Researcher: A lone tryptophan marks this site on a DUF1876 domain-containing protein from Euzebyales, where a strand runs beside a helix. The starting design is a 66-residue minibinder.

Target: MAETKTWTAEVVLEETADHTDATVTLRTGDAECTARGAARRNPHDPNVPRIGEELATARALTELSSKLLEESAKILENHVGHPVKLTR

Starting binder: SKRKKLRATISKEEFMEILATVRSIMDALDRASSSGDDADNVSEEKPLKKFRKAFKKFMDKLRSSS

In silico complex, binder last:
Amino acid sequence: MAETKTWTAEVVLEETADHTDATVTLRTGDAECTARGAARRNPHDPNVPRIGEELATARALTELSSKLLEESAKILENHVGHPVKLTR
Amino acid sequence: SKRKKLRATISKEEFMEILATVRSIMDALDRASSSGDDADNVSEEKPLKKFRKAFKKFMDKLRSSS
């Protein structure tokens, strides 16, 4: 029977005077993957005061996506017996 | 400094869809940013709105689980 395919995602947002930092940790059952992203905080940017958190998290998720694809390629390699190349 | 911690349980398929959407939007933003000084024009607003909706859905899931 297929195993449960649920993951745990944790997002830690840290806001400083200059930056919003996001750290995303994903637990896939037998592995843990962490990635970080940041967005500059500009006190003279009146357009989108919350975009720093969103942009930092988006950058962290993009980095995590690359790491997960690399890890999935390695797991799939073991299954199919040939290298799997993932490109951005 | 201020710190928030959010956690959620999410299906693999749902999370991969979020990642693909985020990656597509970030690629579009990078392209607009590198192409010109007028990249802050709202003509690129549509991809950003898609990202915010998908991301808000993801963050809401995180909050409901924590």
């Amino acid at each position: 029977m297929a195993e449960t395919k649920t993951w745990t995602a944790e997002v830690v947002l840290e806001e400083t005077a200059d930056h919003t930092d996001a750290t995303v940790t994903l637990r896939t059952g037998d592995a843990e993957c962490t990635a970080r992203g940041a967005a500059r905080r500009n006190p003279h940017d009146p357009n989108v005061p919350r975009i720093g958190e969103e942009l930092a998290t988006a950058r962290a998720l993009t980095e995590l996506s690359s790491k997960l694809l690399e890890e999935s390629a390695k797991i799939l390699e073991n299954h199919v017996g040939h290298p799997v190349k993932l490109t951005r | 400094s201020k710190r928030k911690k959010l956690r959620a349980t999410i299906s693999k398929e749902e999370f991969m869809e979020i990642l693909a959407t985020v990656r597509s939007i970030m690629d579009a933003l990078d392209r607009a940013s590198s192409s010109g000084d007028d990249a802050d024009n709202v003509s690129e607003e549509k991809p950003l709105k898609k990202f915010r909706k998908a991301f808000k859905k993801f963050m809401d899931k995180l909050r409901s689980s924590s």

How do they fit together?

Modeller: All structures and binding outcomes here are computed predictions, not measurements. The binder's strand pairs with the target strand carrying that tryptophan, W7, while its two helices cover the neighbouring target helix around A58 and L61.

Researcher: Take K to T at position 4 and D to F at position 27. Binder K4 has a backbone hydrogen bond with target L13 and a salt bridge to E53; binder D27 bridges to target R88. Do these mutations damage the interface?

Modeller: No, binding is predicted to hold. T4 keeps the backbone bond, while F27 finds no lasting contact. Both salt bridges seem dispensable, but without a gain, the starting design stays.

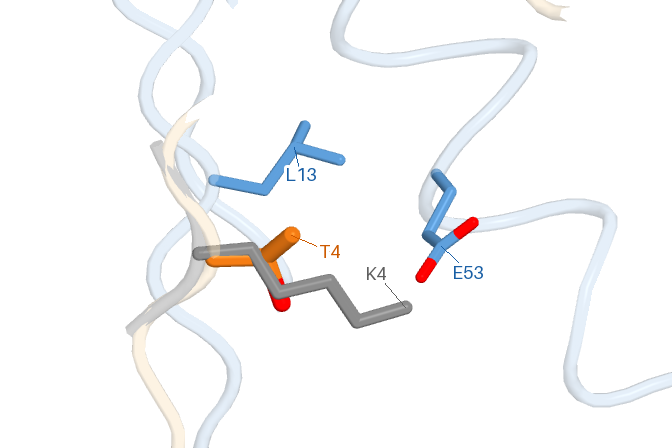
K to T at position 4 beside target L13 and E53, with the old side chain gray, the new one orange and target residues blue. Only one of the repeated predictions is pictured each time, with dashes for its possible hydrogen bonds; the text goes by what most predictions agree on, which may be fewer bonds.

Researcher: How is binding affected by K to R at position 4, with R to N at position 23, where the arginine only grazes target S65 and L69?

Modeller: It is unaffected in the predictions. R4 keeps the lysine's contacts, and N23 hydrogen-bonds to target S65, apparently adding little. Neither mutation is kept.

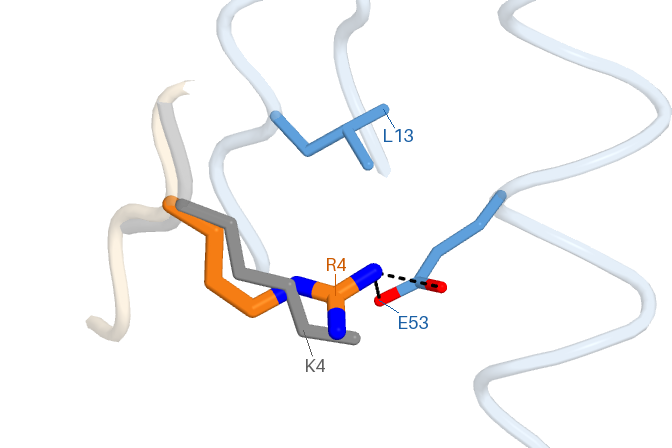
K to R at position 4, with target L13 and E53.

Researcher: Binder A8 pairs with the backbone of target A9, and binder M26 rests against target L55 and A58. Is A to F at position 8, with M to F at position 26, likely to hurt?

Modeller: Yes, it is predicted to hurt, and the variant is dropped. No reliable bound arrangement emerges. A rigid ring may crowd either site, but the effects cannot be separated.

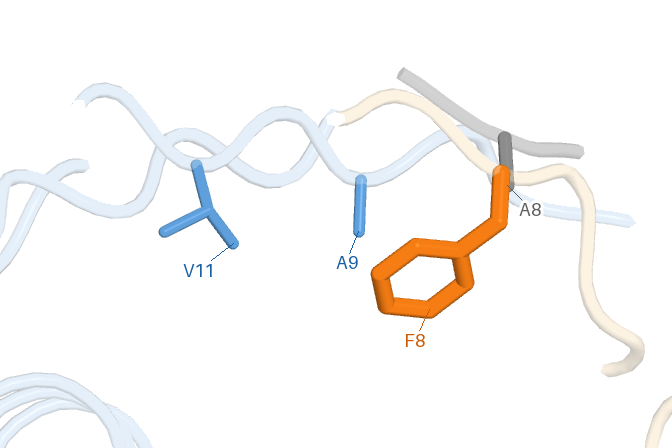
A to F at position 8, with target A9 and V11.

Researcher: Return to K4, bridging to target E53, and R23, near target S65. Does K to V at position 4, with R to D at position 23, damage the interface?

Modeller: No, modelled binding holds, and the starting design stays. V4 keeps only the backbone bond. D23 hydrogen-bonds to target S65 and bridges to R88. Binder R3 gains a bridge to target E14, while binder R7 loses one to target E10. These exchanges may cancel, or each may be worth little.

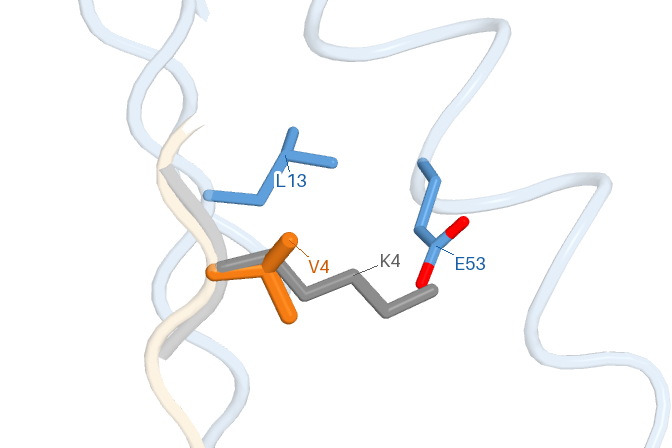
K to V at position 4, with target L13 and E53.

Researcher: Binder K5 lies across target E10 and V12, forming a salt bridge with E10. What happens to binding with K to V at position 5, plus R to N at position 23 again?

Modeller: Predicted binding is about the same, so neither is kept. V5 covers the same residues without the charge, and N23 again bonds to target S65. Valine suits strands, and its packing may suffice here.

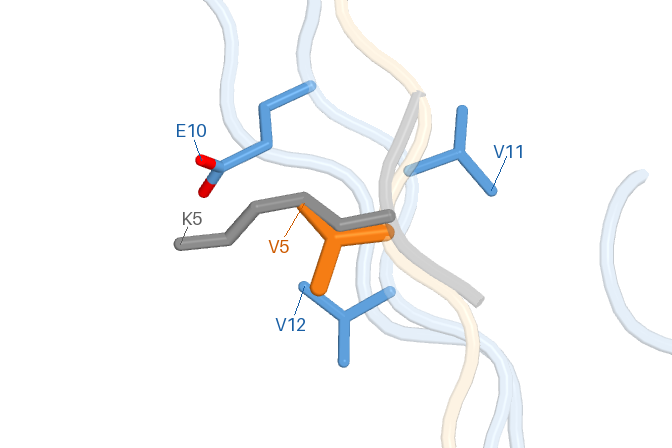
K to V at position 5, with target E10, V11 and V12.

Researcher: Binder L6 pairs with the backbone of target V11. Binder K12 does so with target K5 and also touches W7. Would L to Y at position 6 and K to Q at position 12 hurt?

Modeller: No, the interaction is expected to stay the same. Both backbone bonds persist, Y6 reaches target L13, and Q12 lies against target K5 and W7. There seems to be room for these side chains, but neither is carried forward.

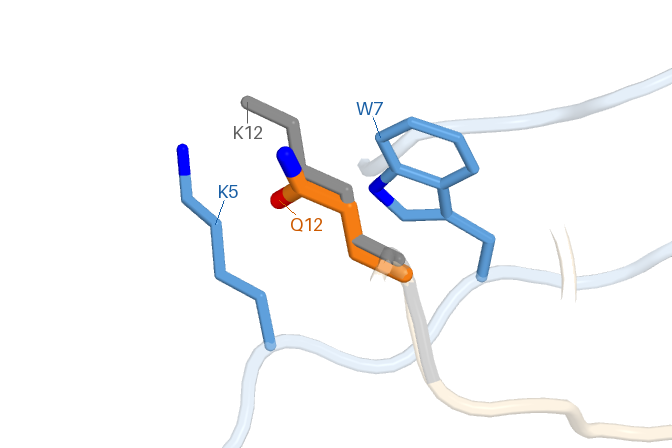
K to Q at position 12, with target K5 and W7.

Researcher: Does K to R at position 5, over target E10 and V12, with A to V at position 8, opposite target A9, damage the interface?

Modeller: No, computed binding holds, leaving the starting design in place. R5 preserves the packing and salt bridge, and V8 the backbone bond. Position 8 apparently accepts a modest increase in size.

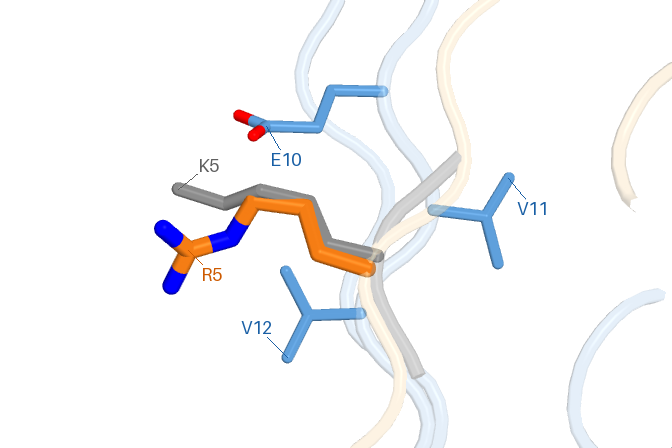
K to R at position 5, with target E10, V11 and V12.

Researcher: Binder R3 rests on target V12, and binder L48 just brushes target I51. How do R to N at position 3 and L to H at position 48 affect binding?

Modeller: It is essentially unchanged in the predictions, and neither is kept. N3 only skims target L13 and E14, H48 has no stable contact, and binder R63 comes near the similarly charged target R50. Both mutated positions seem peripheral.

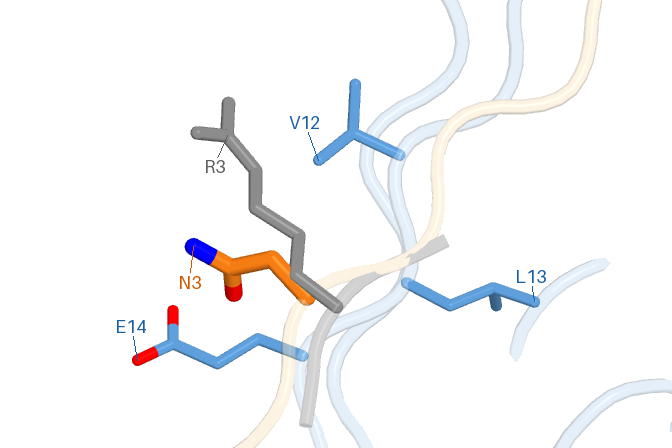
R to N at position 3, with target V12, L13 and E14.

Researcher: Binder K12 meets target K5 and W7, while binder F51 sits on target E54 and A58. Are K to A at position 12 and F to L at position 51 likely to hurt?

Modeller: No, they are predicted to help, and this becomes the best design so far. A12 keeps its backbone bond and nestles against target K5 and W7; L51 contacts target L55 and A58. Binder F58 also reaches target L61, and binder R3 bridges to target E14. Smaller side chains may let the helices settle better, though neither mutation can take sole credit.

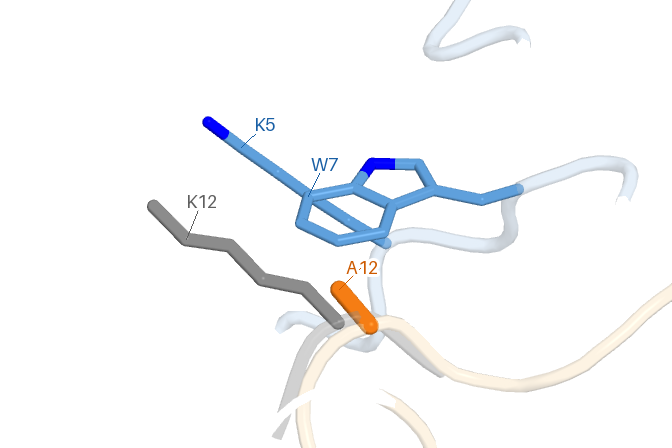
K to A at position 12, with target K5 and W7.

Researcher: From that design, does A to D at position 12, beside target W7, with L to R at position 62, where leucine touches target V11, damage the interface?

Modeller: Yes, predicted binding suffers greatly, and the variant is discarded. The binder can no longer be placed with confidence. Both mutations put charge against nonpolar surface, where shedding water is probably costly.

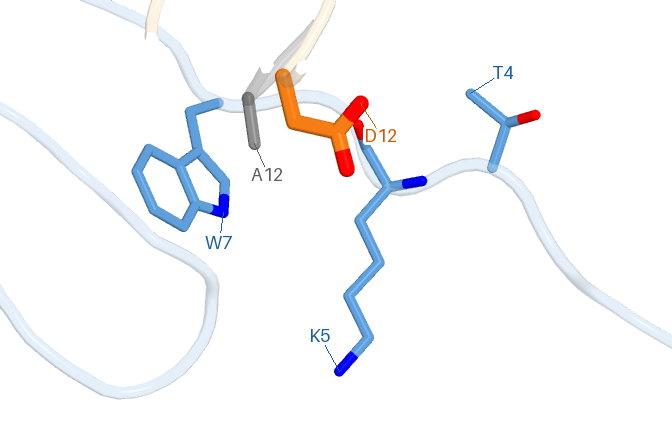
A to D at position 12, with target T4, K5 and W7.

Researcher: Binder L19 covers target L61 and S65, and binder M26 covers target L55 and A58. How does binding respond to L to T at position 19 and M to S at position 26?

Modeller: Predicted affinity goes down, so both are dropped. T19 retains only L61, and S26 scarcely reaches target T62. Binder R23 gains contact with T62, but A12 loses its packing against target K5. Short polar side chains probably cover this nonpolar helix face poorly.

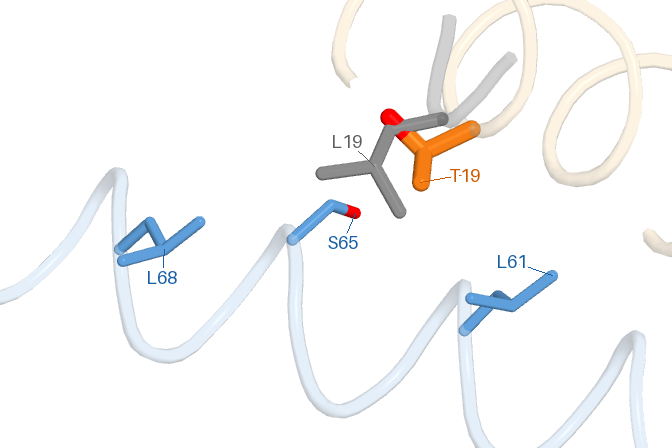
L to T at position 19, with target L61, S65 and L68.

Researcher: Binder L6 and I10 make backbone bonds with target V11 and W7, respectively. Would L to N at position 6 and I to H at position 10 hurt?

Modeller: Yes, the predicted loss is large, and neither is kept. There is no dependable bound structure to inspect. Even backbone pairing depends on side chains, and replacing nonpolar, strand-friendly residues with polar ones may destabilize it.

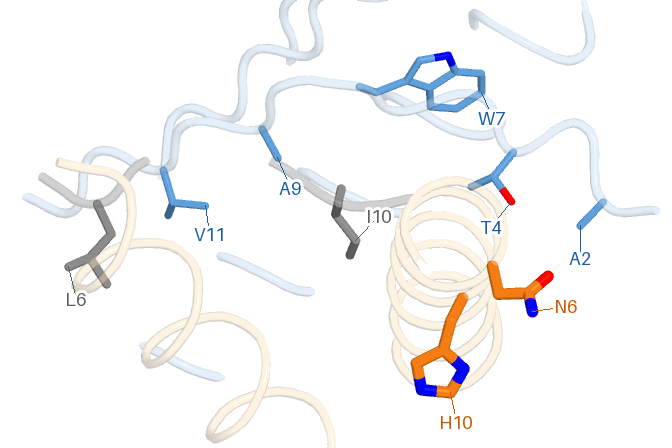
I to H at position 10 and L to N at position 6, laid onto the earlier design's pose, with target W7, A9 and V11.

Researcher: Binder S1 touches target T16, and binder F55 lies over target E53, E54 and T57. Do S to Q at position 1 and F to K at position 55 damage the interface?

Modeller: Yes, modelled binding suffers, and the variant is set aside. Q1 still touches T16. K55 bridges to E53 and contacts E54 but loses T57, suggesting that a salt bridge does not replace the ring's broad packing.

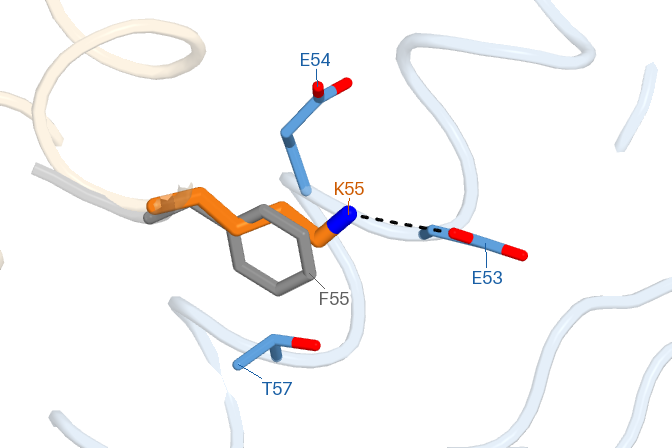
F to K at position 55, with target E53, E54 and T57.

Researcher: Binder R3 contacts target V12 and E14, while binder F15 sits among target W7, L26, L61 and L64. How do R to E at position 3 and F to I at position 15 affect binding?

Modeller: It is predicted to weaken, so neither stays. E3 keeps V12 but loses the E14 bridge, I15 reaches only W7 and L26, and binder F55 loses target E53. Since position 3 tolerates asparagine, an underfilled pocket is the likelier cause, though repulsion between E3 and target E14 may contribute.

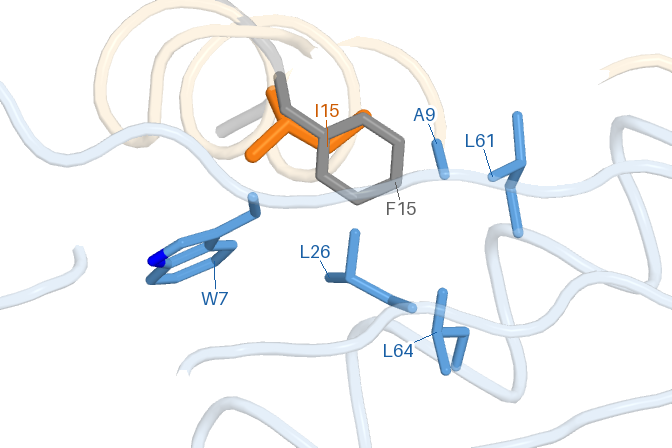
F to I at position 15, with target W7, L26, L61 and L64.

Researcher: Binder K2 and A8 pair with the backbones of target E15 and A9. Are K to R at position 2 and A to G at position 8 likely to hurt?

Modeller: No, they are predicted to help greatly, making this the best design so far. Both backbone bonds persist, while binder F58 gains target T57 and binder M59 gains target V11. Removing a methyl group may let the second helix approach more closely, but the local contacts do not explain the gain, and R2 may share the credit.

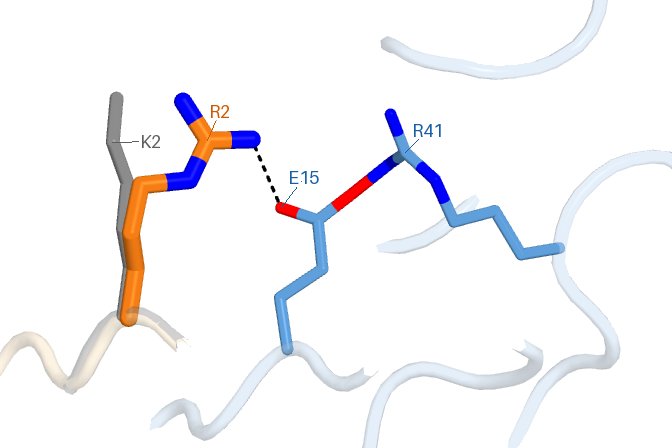
K to R at position 2, with target E15 and R41.

Researcher: In that design, binder R7 lies on target T8 and E10, near the positive target R27, and M59 touches target V11. Do R to K at position 7 and M to F at position 59 damage the interface?

Modeller: Yes, binding is expected to suffer, so both are dropped. K7 keeps the packing and F59 adds target L13, but binder F58 loses target T57, and binder R23 loses a hydrogen bond to target S65. The bulkier ring may nudge the helices out of place.

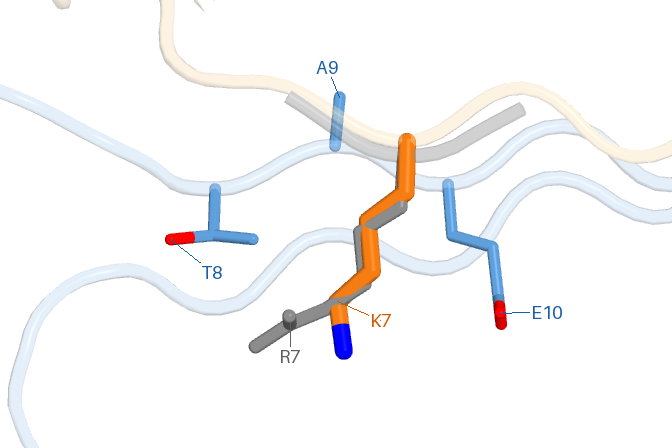
R to K at position 7, with target T8, A9 and E10.

Researcher: Which design is best overall?

Modeller: The one combining K to R at position 2, A to G at position 8, K to A at position 12 and F to L at position 51. It is predicted to bind far better than the start, with a confidently modelled interface.

Final binder: SRRKKLRGTISAEEFMEILATVRSIMDALDRASSSGDDADNVSEEKPLKKLRKAFKKFMDKLRSSS

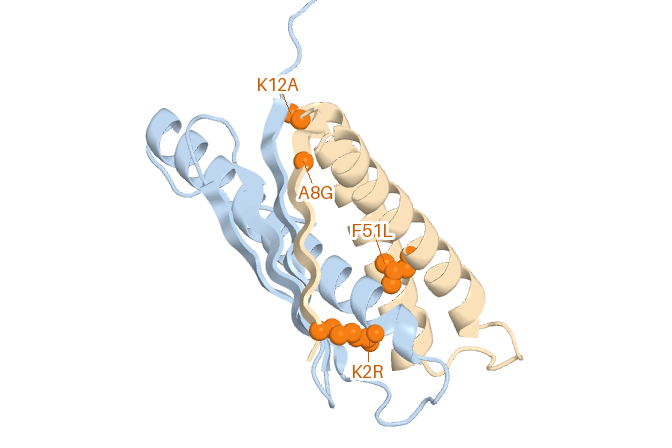
The whole final complex, with the target pale blue, the binder pale orange and side chains that differ from the start as orange spheres.

Researcher: What does this target want from a binder?

Modeller: The predictions favor backbone pairing from binder positions 2, 4, 6, 8, 10 and 12, backed by nonpolar packing. That means large, mostly nonpolar side chains at 6 and 10, F15 in the pocket beside target W7, L19, V22, M26, L51, F55 and F58 along the target helix, and M59 and L62 against the target strand. They also favor small residues at 8 and 12 alongside R2 and L51, although paired mutations leave individual contributions uncertain.

Salt bridges from binder positions 4, 5 and 27 appear optional. The predictions argue against putting polar or charged residues into the nonpolar face, placing aspartate at 12, shrinking F15, or adding rings at 8, 26 or 59.